# Mutational analysis of a minibinder against an HTH marR-type domain-containing protein

Target, an HTH marR-type domain-containing protein: MEHKKLQPIDLEVLLALNKQAYLPKTADEISKNLNIDYTYTLKIFKKLEAKGLCSQWVVNKKRERDKKDNYFKVAYLNNLGKDLCIYLKALKAAKNHKKDQL

Starting minibinder: QEREARRRIARILADLVPLLLFEGEMPEEEIEATESMMRDPRSAEPFLELLARLVSALGSPEARREFREARREFLRAQRARQ

In silico complex, binder last:
Amino acid sequence: MEHKKLQPIDLEVLLALNKQAYLPKTADEISKNLNIDYTYTLKIFKKLEAKGLCSQWVVNKKRERDKKDNYFKVAYLNNLGKDLCIYLKALKAAKNHKKDQL
Amino acid sequence: QEREARRRIARILADLVPLLLFEGEMPEEEIEATESMMRDPRSAEPFLELLARLVSALGSPEARREFREARREFLRAQRARQ
Repeated sequence: MEHKKLQPIDLEVLLALNKQAYLPKTADEISKNLNIDYTYTLKIFKKLEAKGLCSQWVVNKKRERDKKDNYFKVAYLNNLGKDLCIYLKALKAAKNHKKDQL
Repeated sequence: QEREARRRIARILADLVPLLLFEGEMPEEEIEATESMMRDPRSAEPFLELLARLVSALGSPEARREFREARREFLRAQRARQ
């Protein structure tokens, strides 16, 4: 098992990043929206980036008063990630159409 | 014919997409859904362009070559029906 495949929850994160995809999203807002663990969301961001589906970076603003780091992990789909989301949505639509009638 | 070309394209995606989407094999319903998106000739071409971008980004040189061949056969068969 040299290459780990995406799990269903990884795809949900990918699709969540595609909602208003022009906006980078924080791991905090993704974890809250999907009701999943924050640390697990960070692992998913790393996995998606390693597979070439998104870029991630850290915004860090140290508080001058107490020097505490305030890290904000954000992710943003690249074009491949957006294309994969389009494909996934098309598959879901085709499956629902087949299941509901025809 | 056109049906055979659609199946070839769907199988190329079935080999690529599990590297990203599923542990194990791609479900048959996903393969069939991919084929179904190519049945309407008026919408098939934009869908094929999307698949080409995915294959270009994710596929081996062999997969890219096979996709180009299958796409060409599909479009040729589709035009022959007009």

All structures and binding outcomes described here come from computational prediction, and none has been measured.

## Trial 1: Leu21Val and Ala33Arg

The binder mutations Leu21Val and Ala33Arg are predicted to weaken binding greatly. In the starting design, Leu21 in helix 2 rests against target Leu6, Leu11 and Leu84, while Ala33 in helix 3 meets target Leu91. The variant cannot be placed reliably on the target. Valine may be too short to reach the three leucines, although its effect cannot be separated from that of the arginine. The starting design remains the parent sequence.

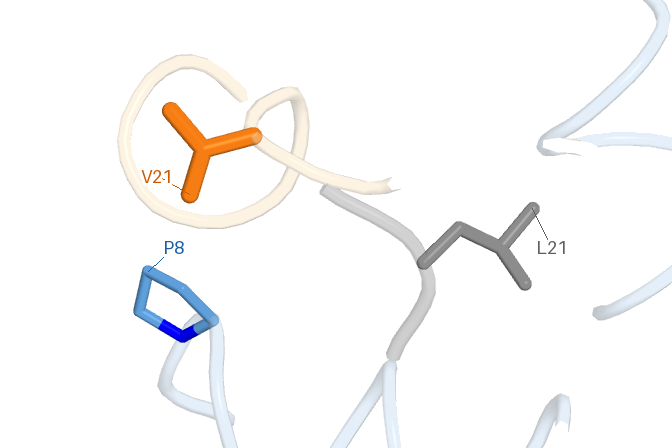
Leu21Val near target Pro8, with the old binder overlaid on the new pose (old side chain gray, new side chain orange, target residues blue). Throughout, dashed lines are the polar contacts of just the one model drawn; only those that persist from model to model count as bonds in the text.

## Trial 2: Leu19Phe, Leu20Phe and Met37Val

Together, Leu19Phe, Leu20Phe and Met37Val are predicted to strengthen binding. In helix 2, Leu19 only grazes the target's N-terminal segment and Lys51, whereas Phe19 lies against target Leu88 and Lys92. Position 20 gives up a backbone hydrogen bond with target Leu6 and contact with target Lys51, and Val37 in helix 3 scarcely reaches target Ala94. Binder Val17 gains contact with target Tyr87. The new nonpolar packing plausibly outweighs the losses, and all three mutations enter the parent sequence.

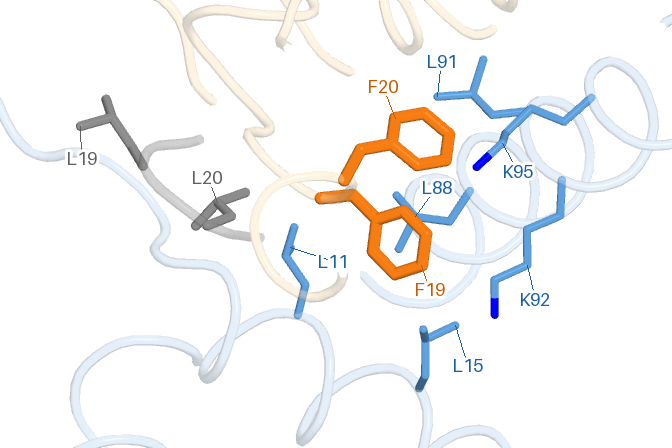
Leu19Phe and Leu20Phe with target Leu11, Leu15, Leu88, Leu91, Lys92 and Lys95, the old binder overlaid on the new pose.

## Trial 3: Val17Leu, Thr34Tyr and Leu51Ile

Predicted binding weakens sharply with Val17Leu, Thr34Tyr and Leu51Ile. All three original residues engage target Tyr87: Thr34 by a hydrogen bond from helix 3, Leu51 from helix 4, and Val17 from a loop, where it also meets target Leu11 and Leu84. In the variant the pose shifts, Leu17 and Tyr34 make no lasting contact, and Ile51 meets target Leu91 instead. The larger side chains may not fit around the target tyrosine. The parent sequence is unchanged.

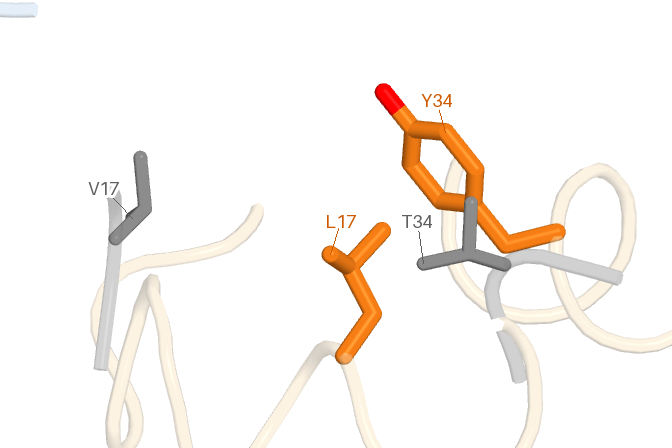
Val17Leu and Thr34Tyr, with the old binder overlaid on the new pose and no target residue near enough to draw.

## Trial 4: Asp15Ser and Thr34Asn

The pair Asp15Ser and Thr34Asn is predicted to weaken binding and is not kept. Position 15 in helix 1 has no stable target contact before or after. Asn34 preserves the hydrogen bond to target Tyr87 and adds packing against it, but binder Ala33 loses target Leu91. That loss may contribute, and preserving the hydrogen bond appears insufficient by itself.

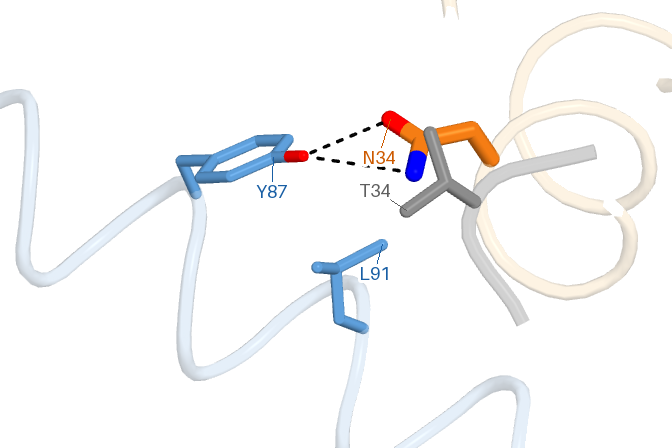
Thr34Asn beside target Tyr87 and Leu91.

## Trial 5: Leu50Val and Leu54Glu

Leu50Val with Leu54Glu is predicted to weaken binding severely. These two helix 4 leucines together cover target Asp83, Leu84, Ile86 and Tyr87, and the variant yields no dependable complex. Valine shortens one side chain, while glutamate would bring a negative charge onto a largely nonpolar patch beside target Asp83. Either could be responsible, and both are discarded.

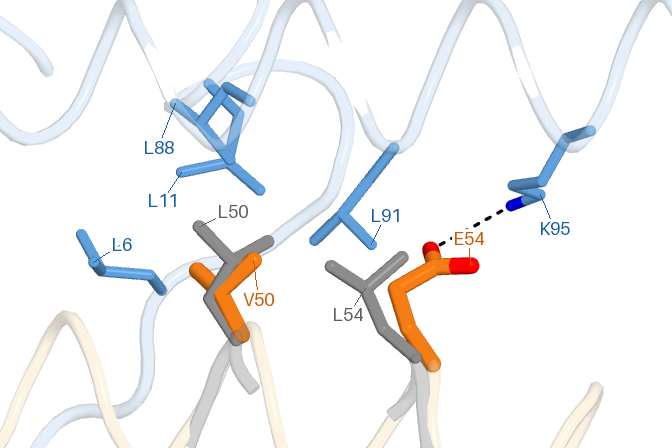
Leu54Glu and Leu50Val with target Leu6, Leu11, Leu88, Leu91 and Lys95, the old binder overlaid on the new pose.

## Trial 6: Asp15Gln and Leu50Gln

With Asp15Gln and Leu50Gln, binding is predicted to weaken greatly. Asp15 has no consistent target partner in the parent sequence, whereas Leu50 sits against target Asp83, Ile86 and Tyr87. The variant's placement is uncertain. Putting a polar amide in place of the well-packed leucine is the likelier cause, though it is not tested alone. The parent sequence stands.

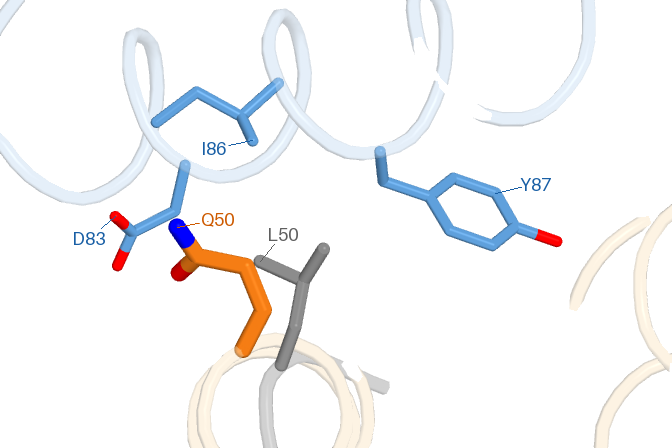
Leu50Gln beside target Asp83, Ile86 and Tyr87.

## Trial 7: Glu25Tyr and Phe47Ile

Introducing Glu25Tyr and Phe47Ile is predicted to weaken binding. Tyr25 gives a previously unengaged loop position a contact with target Lys95. In helix 4, however, Ile47 loses the contact that phenylalanine makes with target Tyr87, and binder Val17 and Leu50 also come away from that ring. Gains elsewhere seem not to compensate for uncovering the target tyrosine, and neither mutation is retained.

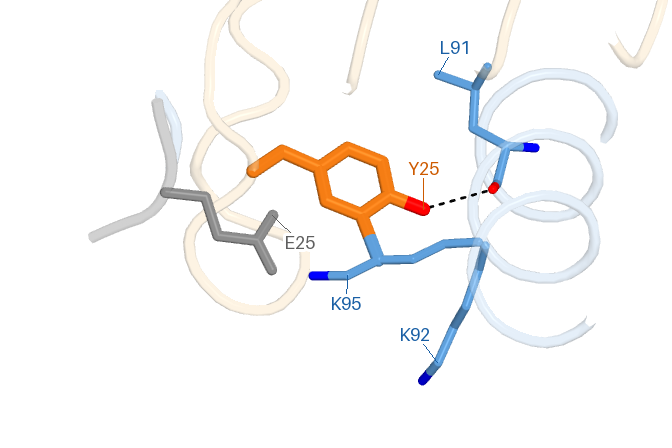
Glu25Tyr beside target Leu91, Lys92 and Lys95.

## Trial 8: Thr34Lys, Ser36Asn and Leu51His

Thr34Lys, Ser36Asn and Leu51His are predicted to weaken binding by a wide margin. Thr34 and Leu51 both contact target Tyr87, while Ser36 only brushes target Ala94. No reliable bound arrangement emerges for the variant. A long, charged lysine and a polar histidine may be poorly suited to the close packing around the tyrosine. The parent sequence stays as it is.

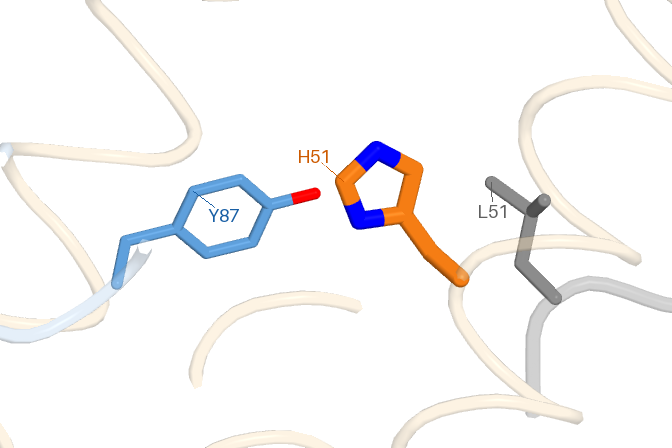
Leu51His near target Tyr87, with the old binder overlaid on the new pose.

## Trial 9: Phe19Ala, Phe20Ser and Ala33Arg

Much weaker binding is predicted for Phe19Ala, Phe20Ser and Ala33Arg, and the set is rejected. In the parent sequence, Phe19 lies on target Leu88 and Lys92, Phe20 hardly reaches target Lys95, and Ala33 meets target Leu91. The variant has no well-defined pose. Removing the ring at position 19 sacrifices the most obvious packing and is a reasonable, though unproven, explanation.

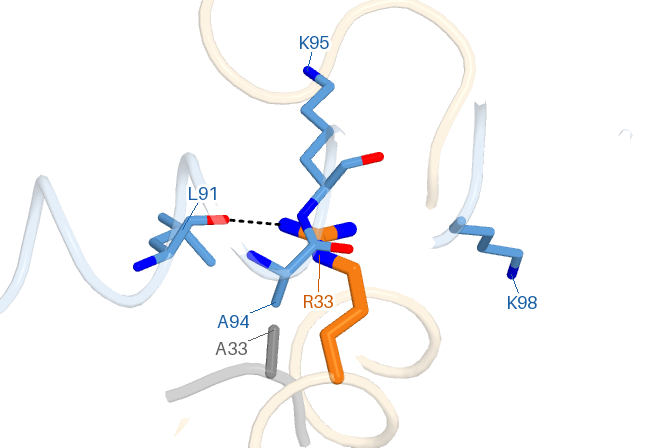
Ala33Arg with target Leu91, Ala94, Lys95 and Lys98, the old binder overlaid on the new pose.

## Trial 10: Phe22Met and Leu54Phe

Combining Phe22Met and Leu54Phe is predicted to weaken binding greatly. Phe22 in helix 2 makes no persistent contact at this stage, but Leu54 fits among target Asp83, Leu84 and Tyr87. The variant cannot be positioned with confidence, perhaps because a rigid aromatic ring is too bulky for the site at position 54. The parent sequence is retained.

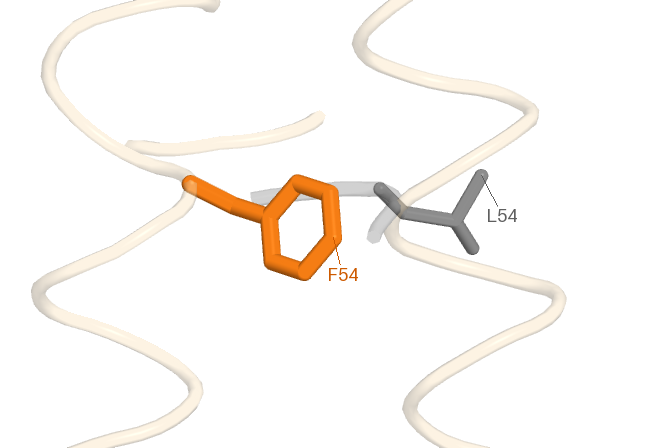
Leu54Phe, with the old binder overlaid on the new pose and no target residue near enough to draw.

## Trial 11: Thr34Ser and Leu54Gly

Predicted binding weakens steeply with Thr34Ser and Leu54Gly, and neither is carried forward. Both original residues touch target Tyr87, and the variant gives no trustworthy complex. Serine retains a hydroxyl group, whereas glycine removes the whole side chain and tends to destabilize helices. The change at position 54 is therefore the more probable cause.

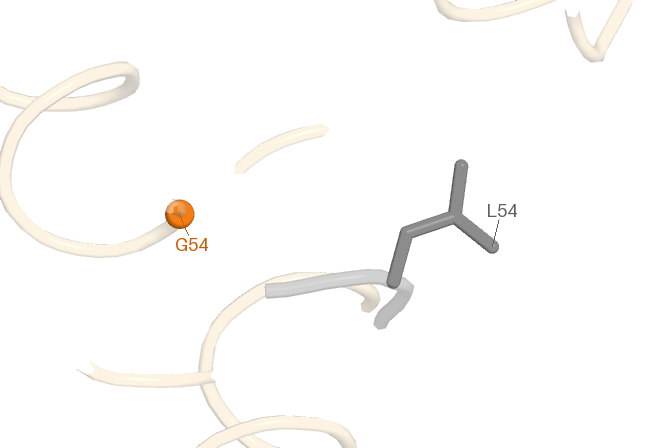
Leu54Gly, with the old binder overlaid on the new pose and no target residue within drawing range.

## Trial 12: Phe20Ser and Leu54Ile

Phe20Ser and Leu54Ile are predicted to strengthen binding, and both join the parent sequence. Ser20 gives up only a marginal contact with target Lys95. Ile54 no longer lies against target Asp83 but keeps target Leu84 and Tyr87, consistent with a site that suits a leucine-sized aliphatic group.

Elsewhere, binder Phe22 gains target Leu15, and binder Glu23 forms a salt bridge with target Lys92. The hydrogen bond to target Tyr87 passes from binder Thr34 to Glu30. Closer engagement of helix 2 may explain the gain, which cannot be assigned to either mutation alone.

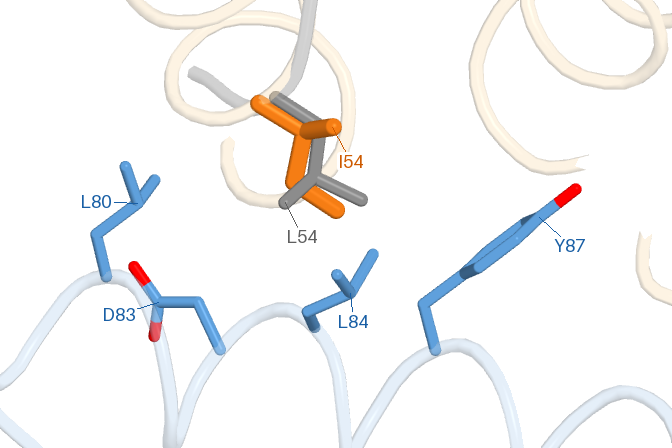
Leu54Ile beside target Leu80, Asp83, Leu84 and Tyr87.

## Trial 13: Phe19Ile, Thr34Ile and Phe47Met

Phe19Ile, Thr34Ile and Phe47Met leave predicted binding essentially unchanged. Ile19 keeps target Leu88 and Leu91 but loses target Lys92, and Met47 only skims target Tyr87. Ile34 settles against target Tyr87 and Leu91, which threonine now barely reaches, while binder Phe22 loses target Leu11, Glu12 and Leu15. Added packing from helix 3 may offset the losses. The parent sequence is not replaced.

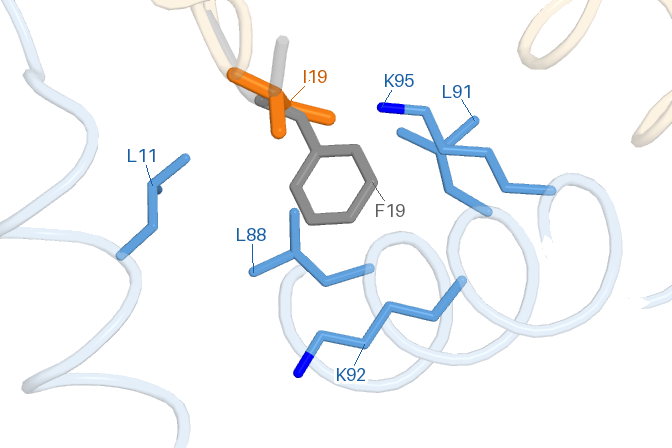
Phe19Ile beside target Leu11, Leu88, Leu91, Lys92 and Lys95.

## Trial 14: Pro18Ile and Phe22Leu

Little change in binding is predicted for Pro18Ile and Phe22Leu. Loop residue Pro18 contacts target Leu6, and Phe22 spans target Pro8, Leu11, Glu12 and Leu15. In the shifted pose of the variant, Ile18 is disengaged and Leu22 takes over target Leu6. New hydrogen bonds from the backbone of binder Phe19 and Leu21 to target Lys5 and Leu6 may compensate for lost packing. Neither mutation is adopted.

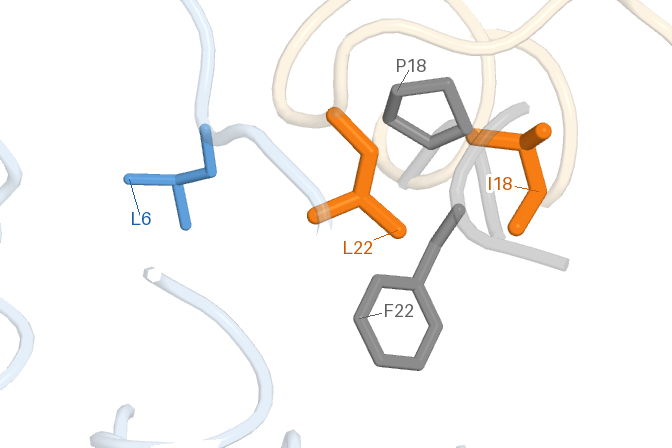
Phe22Leu and Pro18Ile near target Leu6, with the old binder overlaid on the new pose.

## Trial 15: Ala14Leu, Glu23Leu and Phe47Val

The combination of Ala14Leu, Glu23Leu and Phe47Val is predicted to weaken binding severely. Leu14 in helix 1 finds no stable partner, and Leu23 exchanges the salt bridge with target Lys92 for a backbone hydrogen bond to target Lys95. Val47 fails to engage target Tyr87, and binder Val17 loses both that residue and target Leu84. The lost charge pair and reduced packing may both contribute. The parent sequence stands.

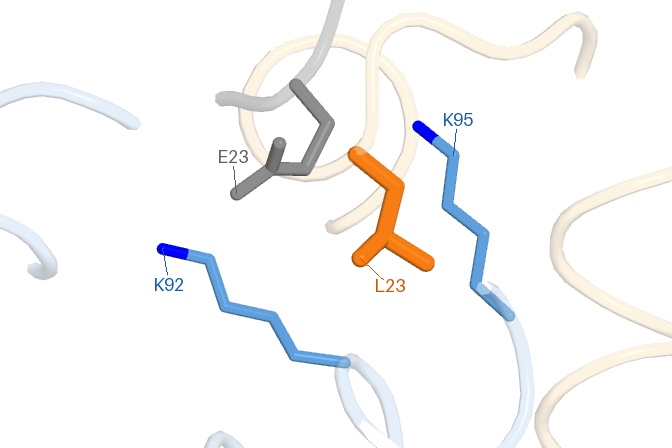
Glu23Leu beside target Lys92 and Lys95.

## Trial 16: Phe19Ile, Leu21Arg and Arg53Gly

Binding is predicted to weaken with Phe19Ile, Leu21Arg and Arg53Gly. The binder adopts a different pose, in which Ile19 trades target Leu88 for target Lys95. Arg21 forms a salt bridge with target Glu12, while Gly53 removes the one between helix 4 and target Asp83. The new charge pair apparently does not make up for these disruptions, and the mutations are dropped.

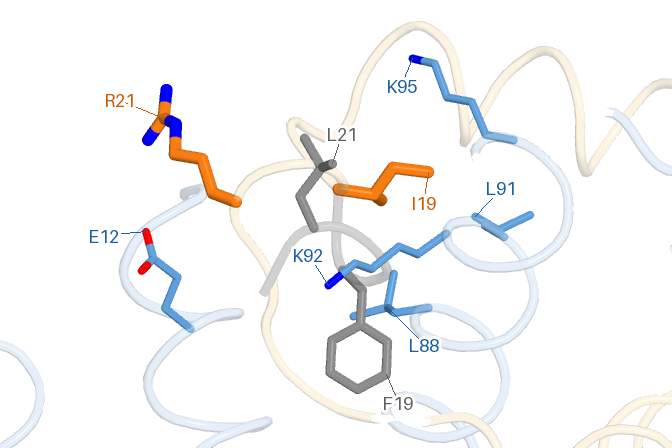
Phe19Ile and Leu21Arg with target Glu12, Leu88, Leu91, Lys92 and Lys95, the old binder overlaid on the new pose.

## Trial 17: Phe22Met and Ala33Arg

Pairing Phe22Met with Ala33Arg is predicted to strengthen binding, and both enter the parent sequence. Met22 preserves the contacts with target Pro8, Leu11, Glu12 and Leu15. Arg33 keeps alanine's packing against target Leu91, hydrogen-bonds to its backbone and extends to target Ala94. Binder Thr34 regains its hydrogen bond to target Tyr87, although binder Asp15 and Glu32 lose salt bridges.

Arginine's long aliphatic stem and polar tip may suit this site. Both mutations also appear in poorly performing sets (trials 1, 9 and 10), which suggests that those outcomes reflect the accompanying mutations or the earlier parent sequences.

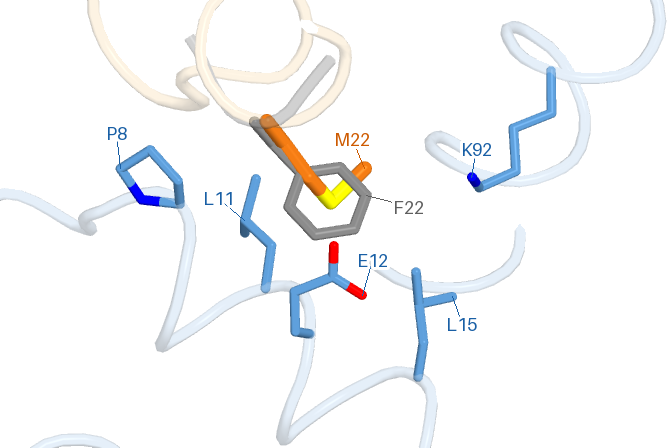
Phe22Met beside target Pro8, Leu11, Glu12, Leu15 and Lys92.

## Trial 18: Leu13Lys and Asp15Gly

Leu13Lys and Asp15Gly are predicted to weaken binding greatly and are not kept. In helix 1 of the parent sequence, Leu13 rests against target Tyr87 and Asp15 makes a backbone hydrogen bond to target Lys5. The variant has no reliable placement. Lysine would put a charge into the packing around the tyrosine, and glycine may loosen the helix.

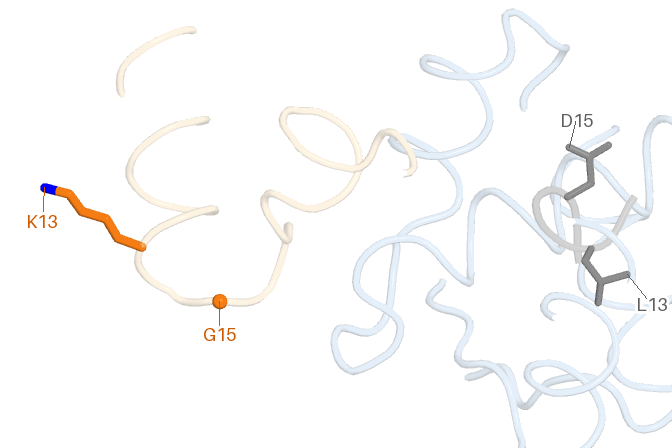
Leu13Lys and Asp15Gly, with the old binder overlaid on the new pose and no target residue near enough to draw.

## Final design and target preferences

The best design is that of trial 17, which carries Leu19Phe, Leu20Ser, Phe22Met, Ala33Arg, Met37Val and Leu54Ile relative to the start. It is predicted to bind far more strongly than the starting design, with a confidently modelled interface.

Final sequence: QEREARRRIARILADLVPFSLMEGEMPEEEIERTESVMRDPRSAEPFLELLARIVSALGSPEARREFREARREFLRAQRARQ

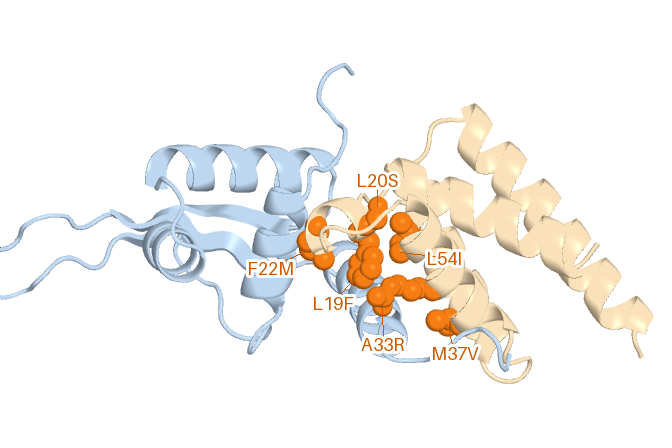
The whole final complex, with the target pale blue, the binder pale orange and side chains that differ from the start as orange spheres.

The predictions favor a binder that surrounds target Tyr87 with nonpolar side chains, here Leu13, Val17, Phe47, Leu50, Leu51 and Ile54, while binder Glu30 and Thr34 supply hydrogen bonds. Position 54 appears to need leucine or isoleucine, and position 50 does best with leucine. The hydrogen bond from position 34 seems dispensable, since isoleucine is tolerated in one combination.

Helix 2 extends the interface with large hydrophobic residues at position 19, against target Leu88 and Leu91, and at position 22, against target Leu11 and Leu15. Around this packing, the favored design pairs binder Glu23 with target Lys92, binder Arg53 with target Asp83, and binder Arg33 with the backbone of target Leu91.

Because every trial combines mutations, the preferences of individual positions remain inferences. Within that limit, the predictions favor avoiding polar or charged residues at binder positions 13, 50, 51 and 54, glycine or an aromatic ring at 54, alanine at 19, and β-branched side chains at 47 that lose contact with target Tyr87.